The target was a YdhG-like domain-containing protein from Chitinophagaceae.

Target sequence: MKSNTKVATSIDAYLEEVPEIPRKTLQKIRRTIRAAAPNATELISYQIPTFKQEYSLIAFAAFKNHCSVFTMSDAVMATLAKDLEPYDCKGITIHFPLDKALPAPLLKKIVQLRLVEDATRALTRDSKKKKK

Starting antibody Fv, numbered sequentially along each chain: VH: EVQLVQSGAEVKKPGSSVKVSCKASGGTLYNYIINWVRQAPGQGLEWMGGINLIIGKTNYAQKFQGRVTITADESTSTAYMELSSLRSEDTAVYFCAREFLYDWPDEYIWGQGTMVTVSS VL: QSVLTQPPSASGTPGLRVTISCSGSSSKIEFETINWYQHLPGTAPKLLIHSNNRRPSGVPDRFSGSKSGTSASLAISGLQSEDEADYYCAAVDISSNTIVFGGGTKLTVL

Structure prediction before any mutation:
């Protein structure tokens, strides 16, 4: 196992290190997320590509034998359970093939639900402090 | 309701090793980050390292590089921190903390702490 | 990673506002986020502020955090006797998620 002290600091830098096939797949994922969440910022968080608006919305990564999207929401996974039946899902994570992106309509649904949750959490955080 | 339950207090001799466990009760470690933080008597908090279970990689503070090993067994939802070549200055309370890959701080939880005493 | 400097102690009057500073030793802190932890003797630390200014559920809104340049600050308004504790800032390198704690500040409520 090679000692690796290099950590990507941007999604572009991360993708430069991904093999060509999953890199193209993840570029499709990135474009779809960017289109669905045009006000979100891109970053590397916990060593993986992440989109953030008020809070982190969604993340994705390539692994040896698959790619993953991290929805960051059990509620989203439950809401879309039927749509997600073809995929190997664990917790808030959706696995998909190195060479076949999640369908854009499905990924857009995920992002849209996450944007609602993100906005709702931001609003409820400002709720009045309950008196004793 | 997820709790991190750590193994019990230990008394160790200098030169030996200690392995502290941290079990997620009522929850999981899958796709979480587990950090290890210690506090020696009269001292501040000190990050020792962590394991990123999203990508299966560890990071260690430079001070502990070579002496600390952090592992996890996802099937039992348990993380471990092993510190070798113990010295008296390693006497401390050792904490694990679980955080999620996103910045929703409600998922950030701590274990109760494990006292490790190193004495001759 | 930055070296983080906090005052070793601070004090405040009940009902008033106190601020605890956290200063980085280098411009690297510009590329890091700051967490704040409250530590009561005999307990586990408690996360007060995540990512510079985010409060977890259950943390009163009288706690607030900010970051500007190489400095960060924790403010406590409406100070209460129960706020007497040790407070730590920590710098987190966002991309690698490595962590450095400040030396801590012992807050006394007078």
């Amino acid at each position: 196992m090679k000692s690796n002290t290099k950590v990507a600091t941007s999604i572009d830098a991360y993708l430069e290190e991904v093999p060509e096939i999953p890199r193209k797949t993840l570029q499709k994922i990135r474009r779809t997320i960017r289109a669905a969440a045009p006000n979100a910022t891109e970053l590397i968080s916990y060593q993986i590509p992440t989109f953030k608006q008020e809070y982190s919305l969604i993340a994705f990564a390539a692994f040896k034998n698959h790619c993953s999207v991290f929805t960051m929401s059990d509620a989203v996974m439950a809401t879309l359970a039927k749509d997600l039946e073809p995929y190997d899902c664990k917790g808030i994570t959706i696995h998909f093939p190195l060479d076949k992106a999640l369908p854009a309509p499905l990924l857009k649904k995920i992002v849209q639900l996450r944007l609602v949750e993100d906005a709702t959490r931001a609003l409820t955080r400002d709720s009045k402090k309950k008196k004793k | 309701e997820v709790q991190l339950v750590q193994s019990g207090a230990e008394v160790k001799k200098p030169g030996s090793s200690v392995k502290v466990s941290c079990k997620a009760s009522g929850g999981t470690l899958y796709n979480y980050i587990i950090n290890w933080v210690r506090q020696a008597p009269g001292q501040g908090l000190e990050w020792m390292g962590g394991i990123n279970l999203i990508i299966g990689k560890t990071n260690y503070a430079q001070k502990f590089q070579g002496r600390v090993t952090i592992t996890a067994d996802e099937s039992t939802s348990t993380a471990y921190m092993e510190l070798s070549s113990l010295r008296s200055e390693d006497t401390a309370v050792y904490f694990c903390a679980r955080e999620f890959l996103y910045d929703w701080p409600d998922e950030y939880i701590w274990g109760q702490g494990t006292m490790v005493t190193v004495s001759s | 990673q930055s070296v983080l400097t906090q005052p070793p102690s601070a004090s405040g009057t009940p009902g008033l506002r106190v601020t605890i500073s956290c200063s980085g030793s280098s411009s690297k802190i510009e590329f890091e986020t700051i967490n704040w932890y409250q530590h009561l003797p005999g307990t586990a630390p408690k996360l007060l502020i995540h990512s510079n200014n985010r409060r977890p559920s259950g943390v009163p809104d009288r706690f607030s955090g900010s970051k500007s340049g190489t400095s960060a600050s924790l403010a406590i308004s409406g100070l209460q006797s129960e706020d007497e504790a040790d407070y730590y800032c920590a710098a987190v390198d966002i991309s690698s998620n490595t962590i450095v704690f400040g030396g801590g500040t012992k807050l006394t409520v007078l």

All structures and outcomes described here were predicted by a model, and none was measured in an experiment.

The first variant changed heavy-chain Asn31 to Gln in CDR-H1 and Phe100 to Ile in CDR-H3. It came out behind the starting baseline in the prediction and was dropped. Gln31 kept the hydrogen bond to target Thr93 and added packing against target Phe70, while Ile100 lost the phenylalanine's faint contact with target Tyr46. Neither substitution could be blamed individually.

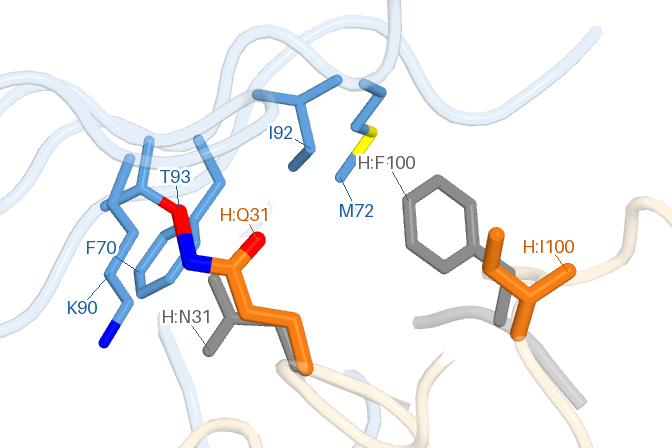
Heavy-chain Asn31 to Gln and Phe100 to Ile, with old side chains gray, new ones orange, and target Phe70, Met72, Ile92 and Thr93 blue. Throughout, dashed lines are the polar contacts of just the one model drawn; only those that persist from model to model count as bonds in the text.

Heavy-chain Ile54 to Leu, in CDR-H2, was far superior by the score and became the baseline. Both isomers lay against target Phe70, but other heavy-chain residues gained contacts: Asn31 hydrogen-bonded to the backbone of target Ile92, Ile55 met target Ile48, and Phe100 met target Met72. Leucine branches farther from the backbone, which may have let the loops settle better on this hydrophobic patch.

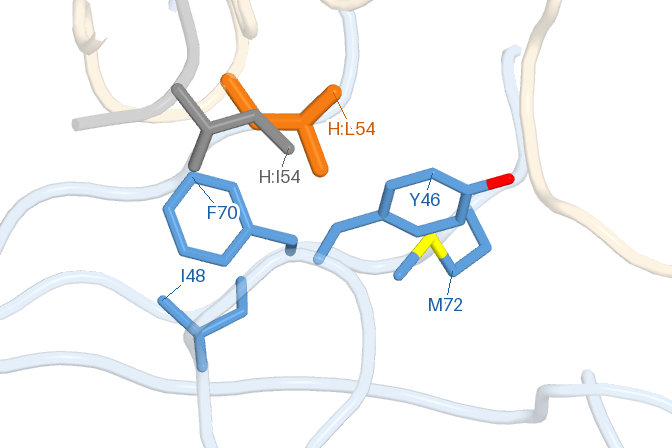
Heavy-chain Ile54 to Leu, with target Tyr46, Ile48, Phe70 and Met72.

In CDR-H3, heavy-chain Leu101 to Val was predicted to be strongly deleterious and was discarded. Leucine had spanned target Tyr46 and Met72, whereas valine reached only Tyr46. Heavy-chain Phe100 left target Met72 and Ile92, and heavy-chain Tyr102 exchanged its backbone hydrogen bond to target Tyr46 for contact with Met72. The longer side chain probably helped seat the loop.

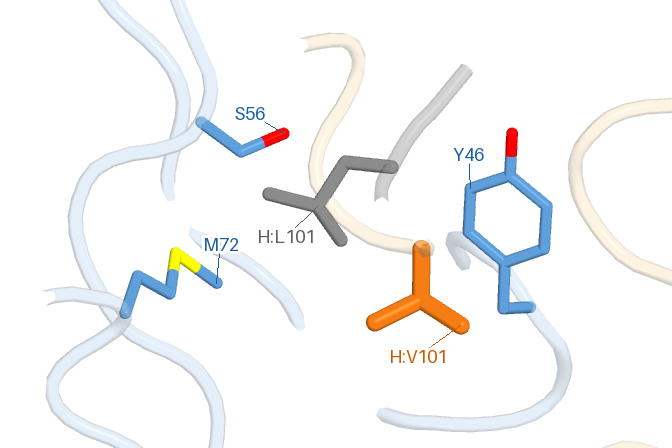
Heavy-chain Leu101 to Val, with target Tyr46, Ser56 and Met72.

Light-chain Ser57 to Leu, in CDR-L2, was predicted to be neutral, so the baseline stood. Serine had made no lasting contact, and leucine rested against target Lys128. Touching a flexible lysine near the target's C-terminus apparently added little.

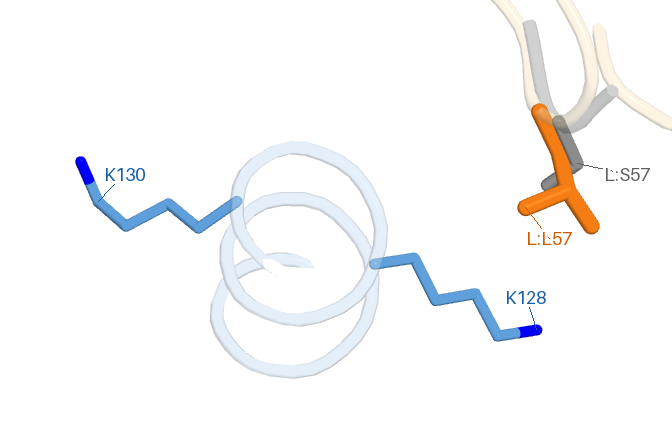
Light-chain Ser57 to Leu, with target Lys128 and Lys130.

A variant pairing heavy-chain Asn31 to Ser with Phe100 to Met was inferior by the score and was not kept. Serine lost asparagine's hydrogen bonds to target Ile92 and Thr93. Methionine gave up the ring's packing against target Met72 and Ile92 and only grazed target Tyr46. Either loss could have mattered, despite a new hydrogen bond from heavy-chain Tyr30 to target Thr93 and contact between heavy-chain Leu54 and target Ile92.

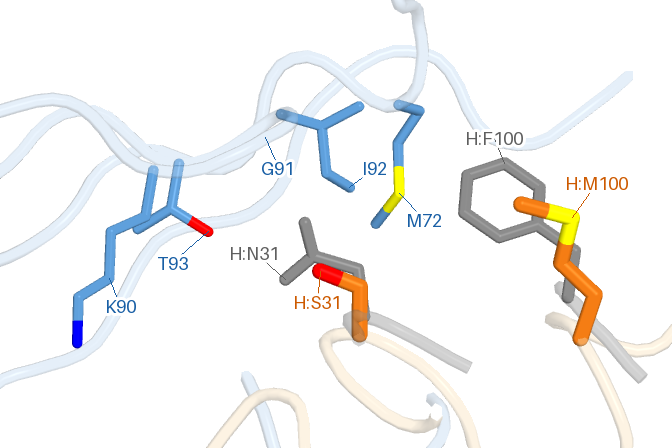
Heavy-chain Asn31 to Ser and Phe100 to Met, with target Met72, Ile92 and Thr93.

Heavy-chain Trp104 to Phe in CDR-H3, together with light-chain Asn97 to Tyr in CDR-L3, came out behind in the prediction and was set aside. The positions kept their respective target partners, Arg121 and Tyr46. Heavy-chain Asn59 gained a hydrogen bond to target Gln47, while heavy-chain Asn31 lost its bond to target Ile92. This exchange did not clearly explain the decline.

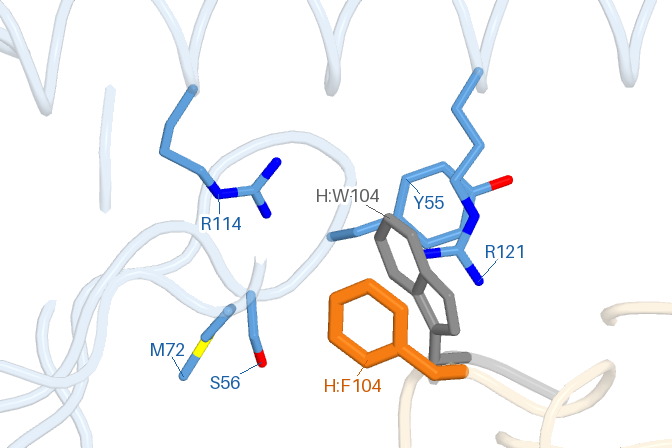
Heavy-chain Trp104 to Phe, with target Tyr55, Ser56, Met72, Arg114 and Arg121.

Changing heavy-chain Lys57 to Gly in CDR-H2 was predicted to be deleterious, and lysine stayed. Its glancing contacts with target Thr5 and Gln47 disappeared, and light-chain Arg54 came near the similarly charged target Lys52. Repulsion or a looser loop may have contributed.

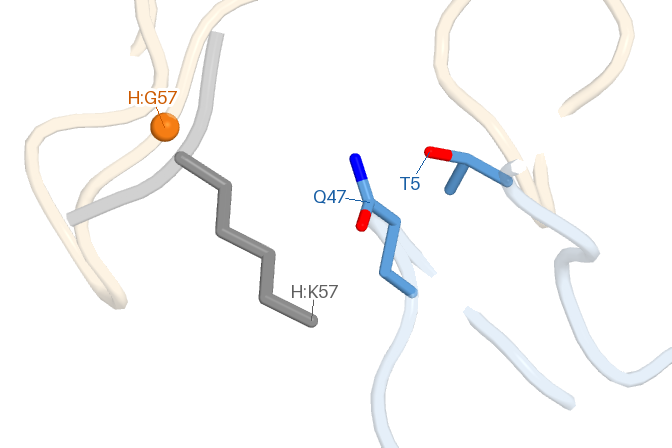
Heavy-chain Lys57 to Gly, with target Thr5 and Gln47.

Light-chain Ser95 to Tyr, in CDR-L3, fell far behind in the prediction and was rejected. Serine had sat against target Ile44, with a main-chain hydrogen bond to target Gln47. Tyrosine kept the Ile44 contact and reached target Thr9, but the bond was lost, as was the packing of light-chain Ile94 against target Ser45. The bulky ring likely pushed the backbones apart.

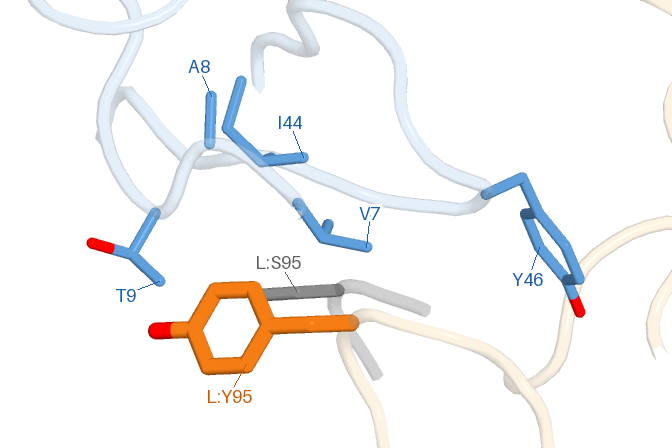
Light-chain Ser95 to Tyr, with target Val7, Thr9, Ile44 and Tyr46.

The single substitution of heavy-chain Asn31 to Ile was far inferior by the score, leaving the baseline unchanged. Isoleucine still touched target Ile92 but could not replace the amide's hydrogen bonds to that residue's backbone and to target Thr93. Heavy-chain Phe100 lost target Met72 and Ile92, and heavy-chain Leu101 also lost Met72, although neighbouring Tyr102 gained it. The polar anchor seemed to help position CDR-H3 as well.

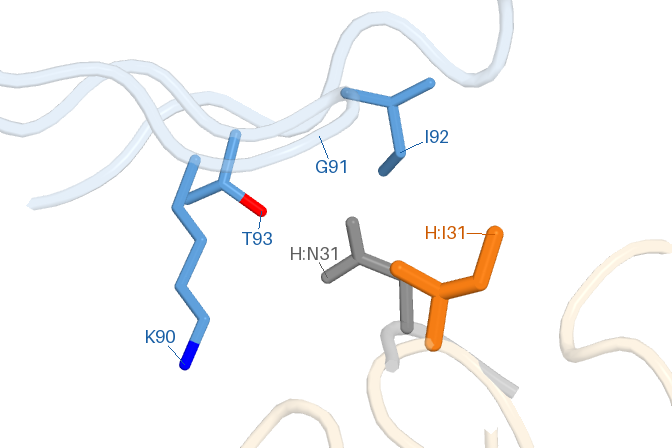
Heavy-chain Asn31 to Ile, with target Lys90, Gly91, Ile92 and Thr93.

Light-chain Asn97 to Gly and Ile99 to Thr, both in CDR-L3, came out ahead in the prediction and entered the baseline. Glycine only brushed target Tyr46, where asparagine had packed, and position 99 made no persistent contact before or after. Light-chain Ser95 gained a main-chain hydrogen bond with target Tyr46, and heavy-chain Ile55 reached target Phe70, although heavy-chain Asn31 and Tyr102 lost bonds to target Ile92 and Tyr46, respectively. A closer backbone fit was a plausible cause, but neither substitution was tested alone.

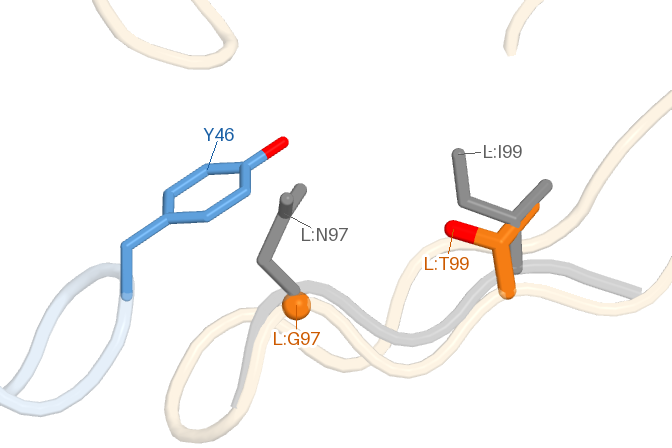
Light-chain Asn97 to Gly and Ile99 to Thr, with target Tyr46.

Combining heavy-chain Tyr102 to Asp in CDR-H3 with light-chain Ile94 to Leu in CDR-L3 left the score about level, and neither was retained. Tyrosine had contacted target Tyr46 and hydrogen-bonded to target Lys52; aspartate instead touched target Met72 and formed a salt bridge with target Arg121. Heavy-chain Leu101 gained a backbone bond to target Ser56, while heavy-chain Asp103 lost its bond to that residue's backbone and its contact with target Tyr55. Light-chain Leu94 preserved the main-chain bond to target Tyr46. Gains and losses appeared to cancel.

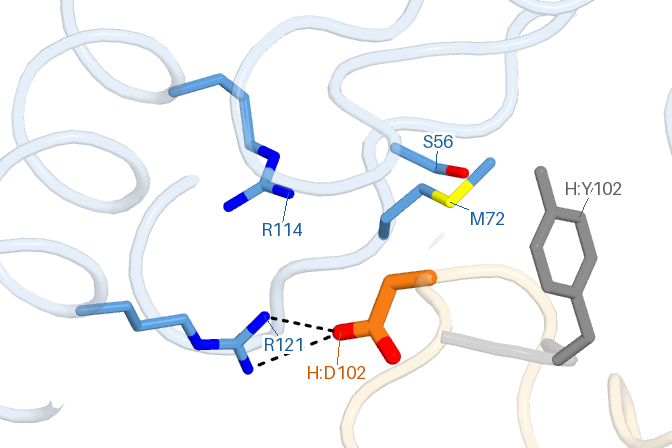
Heavy-chain Tyr102 to Asp, with the old binder laid onto the new pose beside target Ser56, Met72, Arg114 and Arg121.

Light-chain Val92 to Thr with Ser95 to Ala, both in CDR-L3, was predicted to be neutral and was not carried forward. Position 92 still only skimmed target Tyr46. Alanine kept serine's contact with target Ile44 and its main-chain bonds to target Tyr46 and Gln47, suggesting that small size mattered more than the hydroxyl. Heavy-chain Asp103 lost its bond to the backbone of target Ser56.

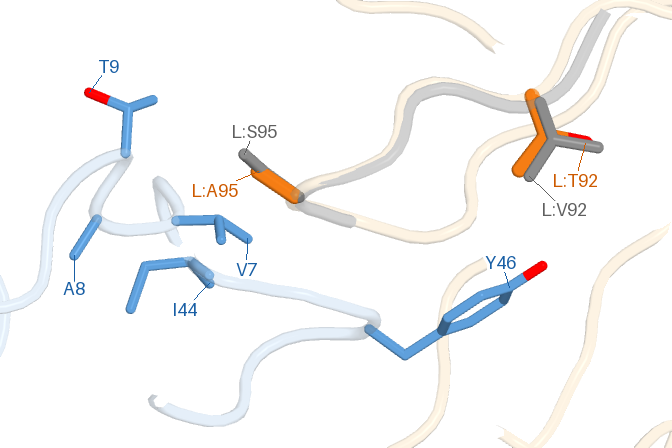
Light-chain Val92 to Thr and Ser95 to Ala, with target Thr9, Ile44 and Tyr46.

Heavy-chain Leu54 to Gly was inferior by the score, so leucine remained. It had covered target Ile48, Phe70 and Ile92, whereas glycine scarcely reached target Phe63 and Phe70. Heavy-chain Asn31 regained its bond to target Ile92, but heavy-chain Asn52 and Glu99 lost contacts with target Tyr46, as did heavy-chain Ile55 with target Gln47. Leaving the hydrophobic patch unfilled probably unsettled its surroundings.

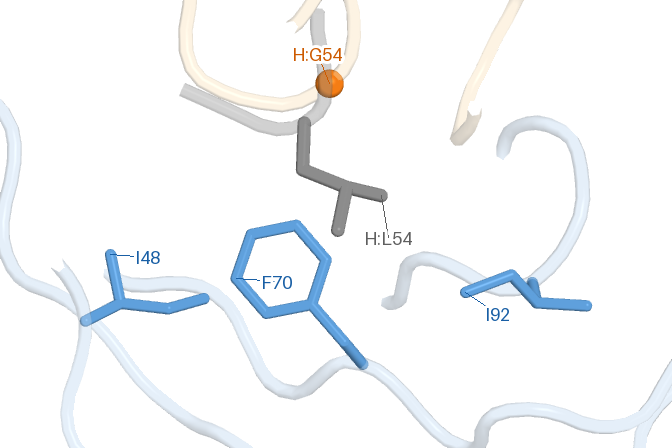
Heavy-chain Leu54 to Gly, with target Ile48, Phe70 and Ile92.

Heavy-chain Trp104 to Tyr was predicted to be beneficial and was adopted. Tryptophan had lain against target Tyr55, Met72 and Arg121. Tyrosine kept the Arg121 contact, packed against target Ser56, and hydrogen-bonded to its backbone and to target Arg114. Heavy-chain Asn31 recovered its bond to target Ile92, while heavy-chain Ile55 left target Phe70 and light-chain Arg54 left target Tyr55. A hydroxyl that both donates and accepts hydrogen bonds, absent from the earlier phenylalanine, likely suited this polar site.

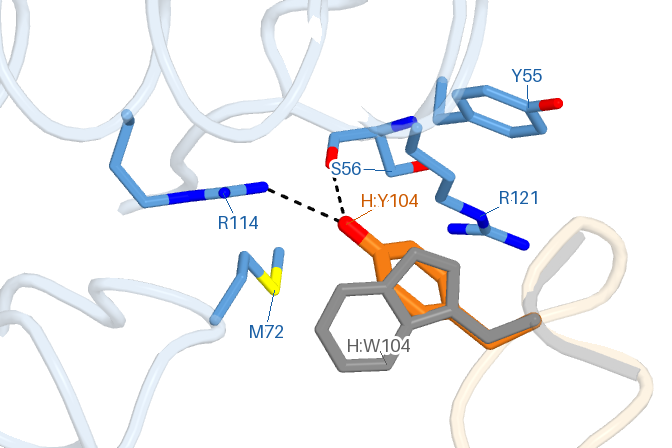
Heavy-chain Trp104 to Tyr, with target Tyr55, Ser56, Met72, Arg114 and Arg121.

The best design carried heavy-chain Ile54 to Leu and Trp104 to Tyr, plus light-chain Asn97 to Gly and Ile99 to Thr. It came out far ahead of the start in the prediction, with a confidently modelled interface.

Final sequence: VH: EVQLVQSGAEVKKPGSSVKVSCKASGGTLYNYIINWVRQAPGQGLEWMGGINLLIGKTNYAQKFQGRVTITADESTSTAYMELSSLRSEDTAVYFCAREFLYDYPDEYIWGQGTMVTVSS VL: QSVLTQPPSASGTPGLRVTISCSGSSSKIEFETINWYQHLPGTAPKLLIHSNNRRPSGVPDRFSGSKSGTSASLAISGLQSEDEADYYCAAVDISSGTTVFGGGTKLTVL

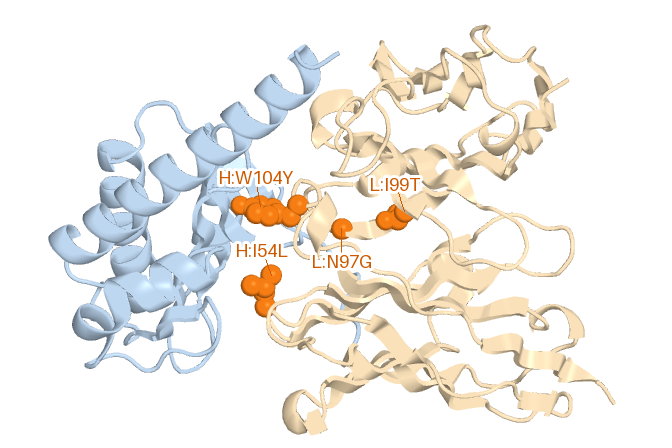
The whole final complex, with the target pale blue, the binder pale orange and side chains that differ from the start as orange spheres.

Overall, the predictions favored a binder that surrounded target Tyr46 with both chains and covered the hydrophobic surface of target Ile48, Phe70, Met72 and Ile92. The preferred heavy-chain residues were leucines at 54 and 101 for that packing, Asn31 for hydrogen bonds to target Ile92 and Thr93, and Tyr104 for those to target Ser56 and Arg114. Heavy-chain Phe100 also packed there, though it was never varied alone. In the light chain, the predictions favored a small residue at 95, allowing backbone pairing with target Tyr46 and Gln47, and Gly97 with Thr99 as a pair. They weighed against bulk at light-chain 95, a nonpolar residue at heavy-chain 31, and shortened side chains at heavy-chain 54, 57 or 101.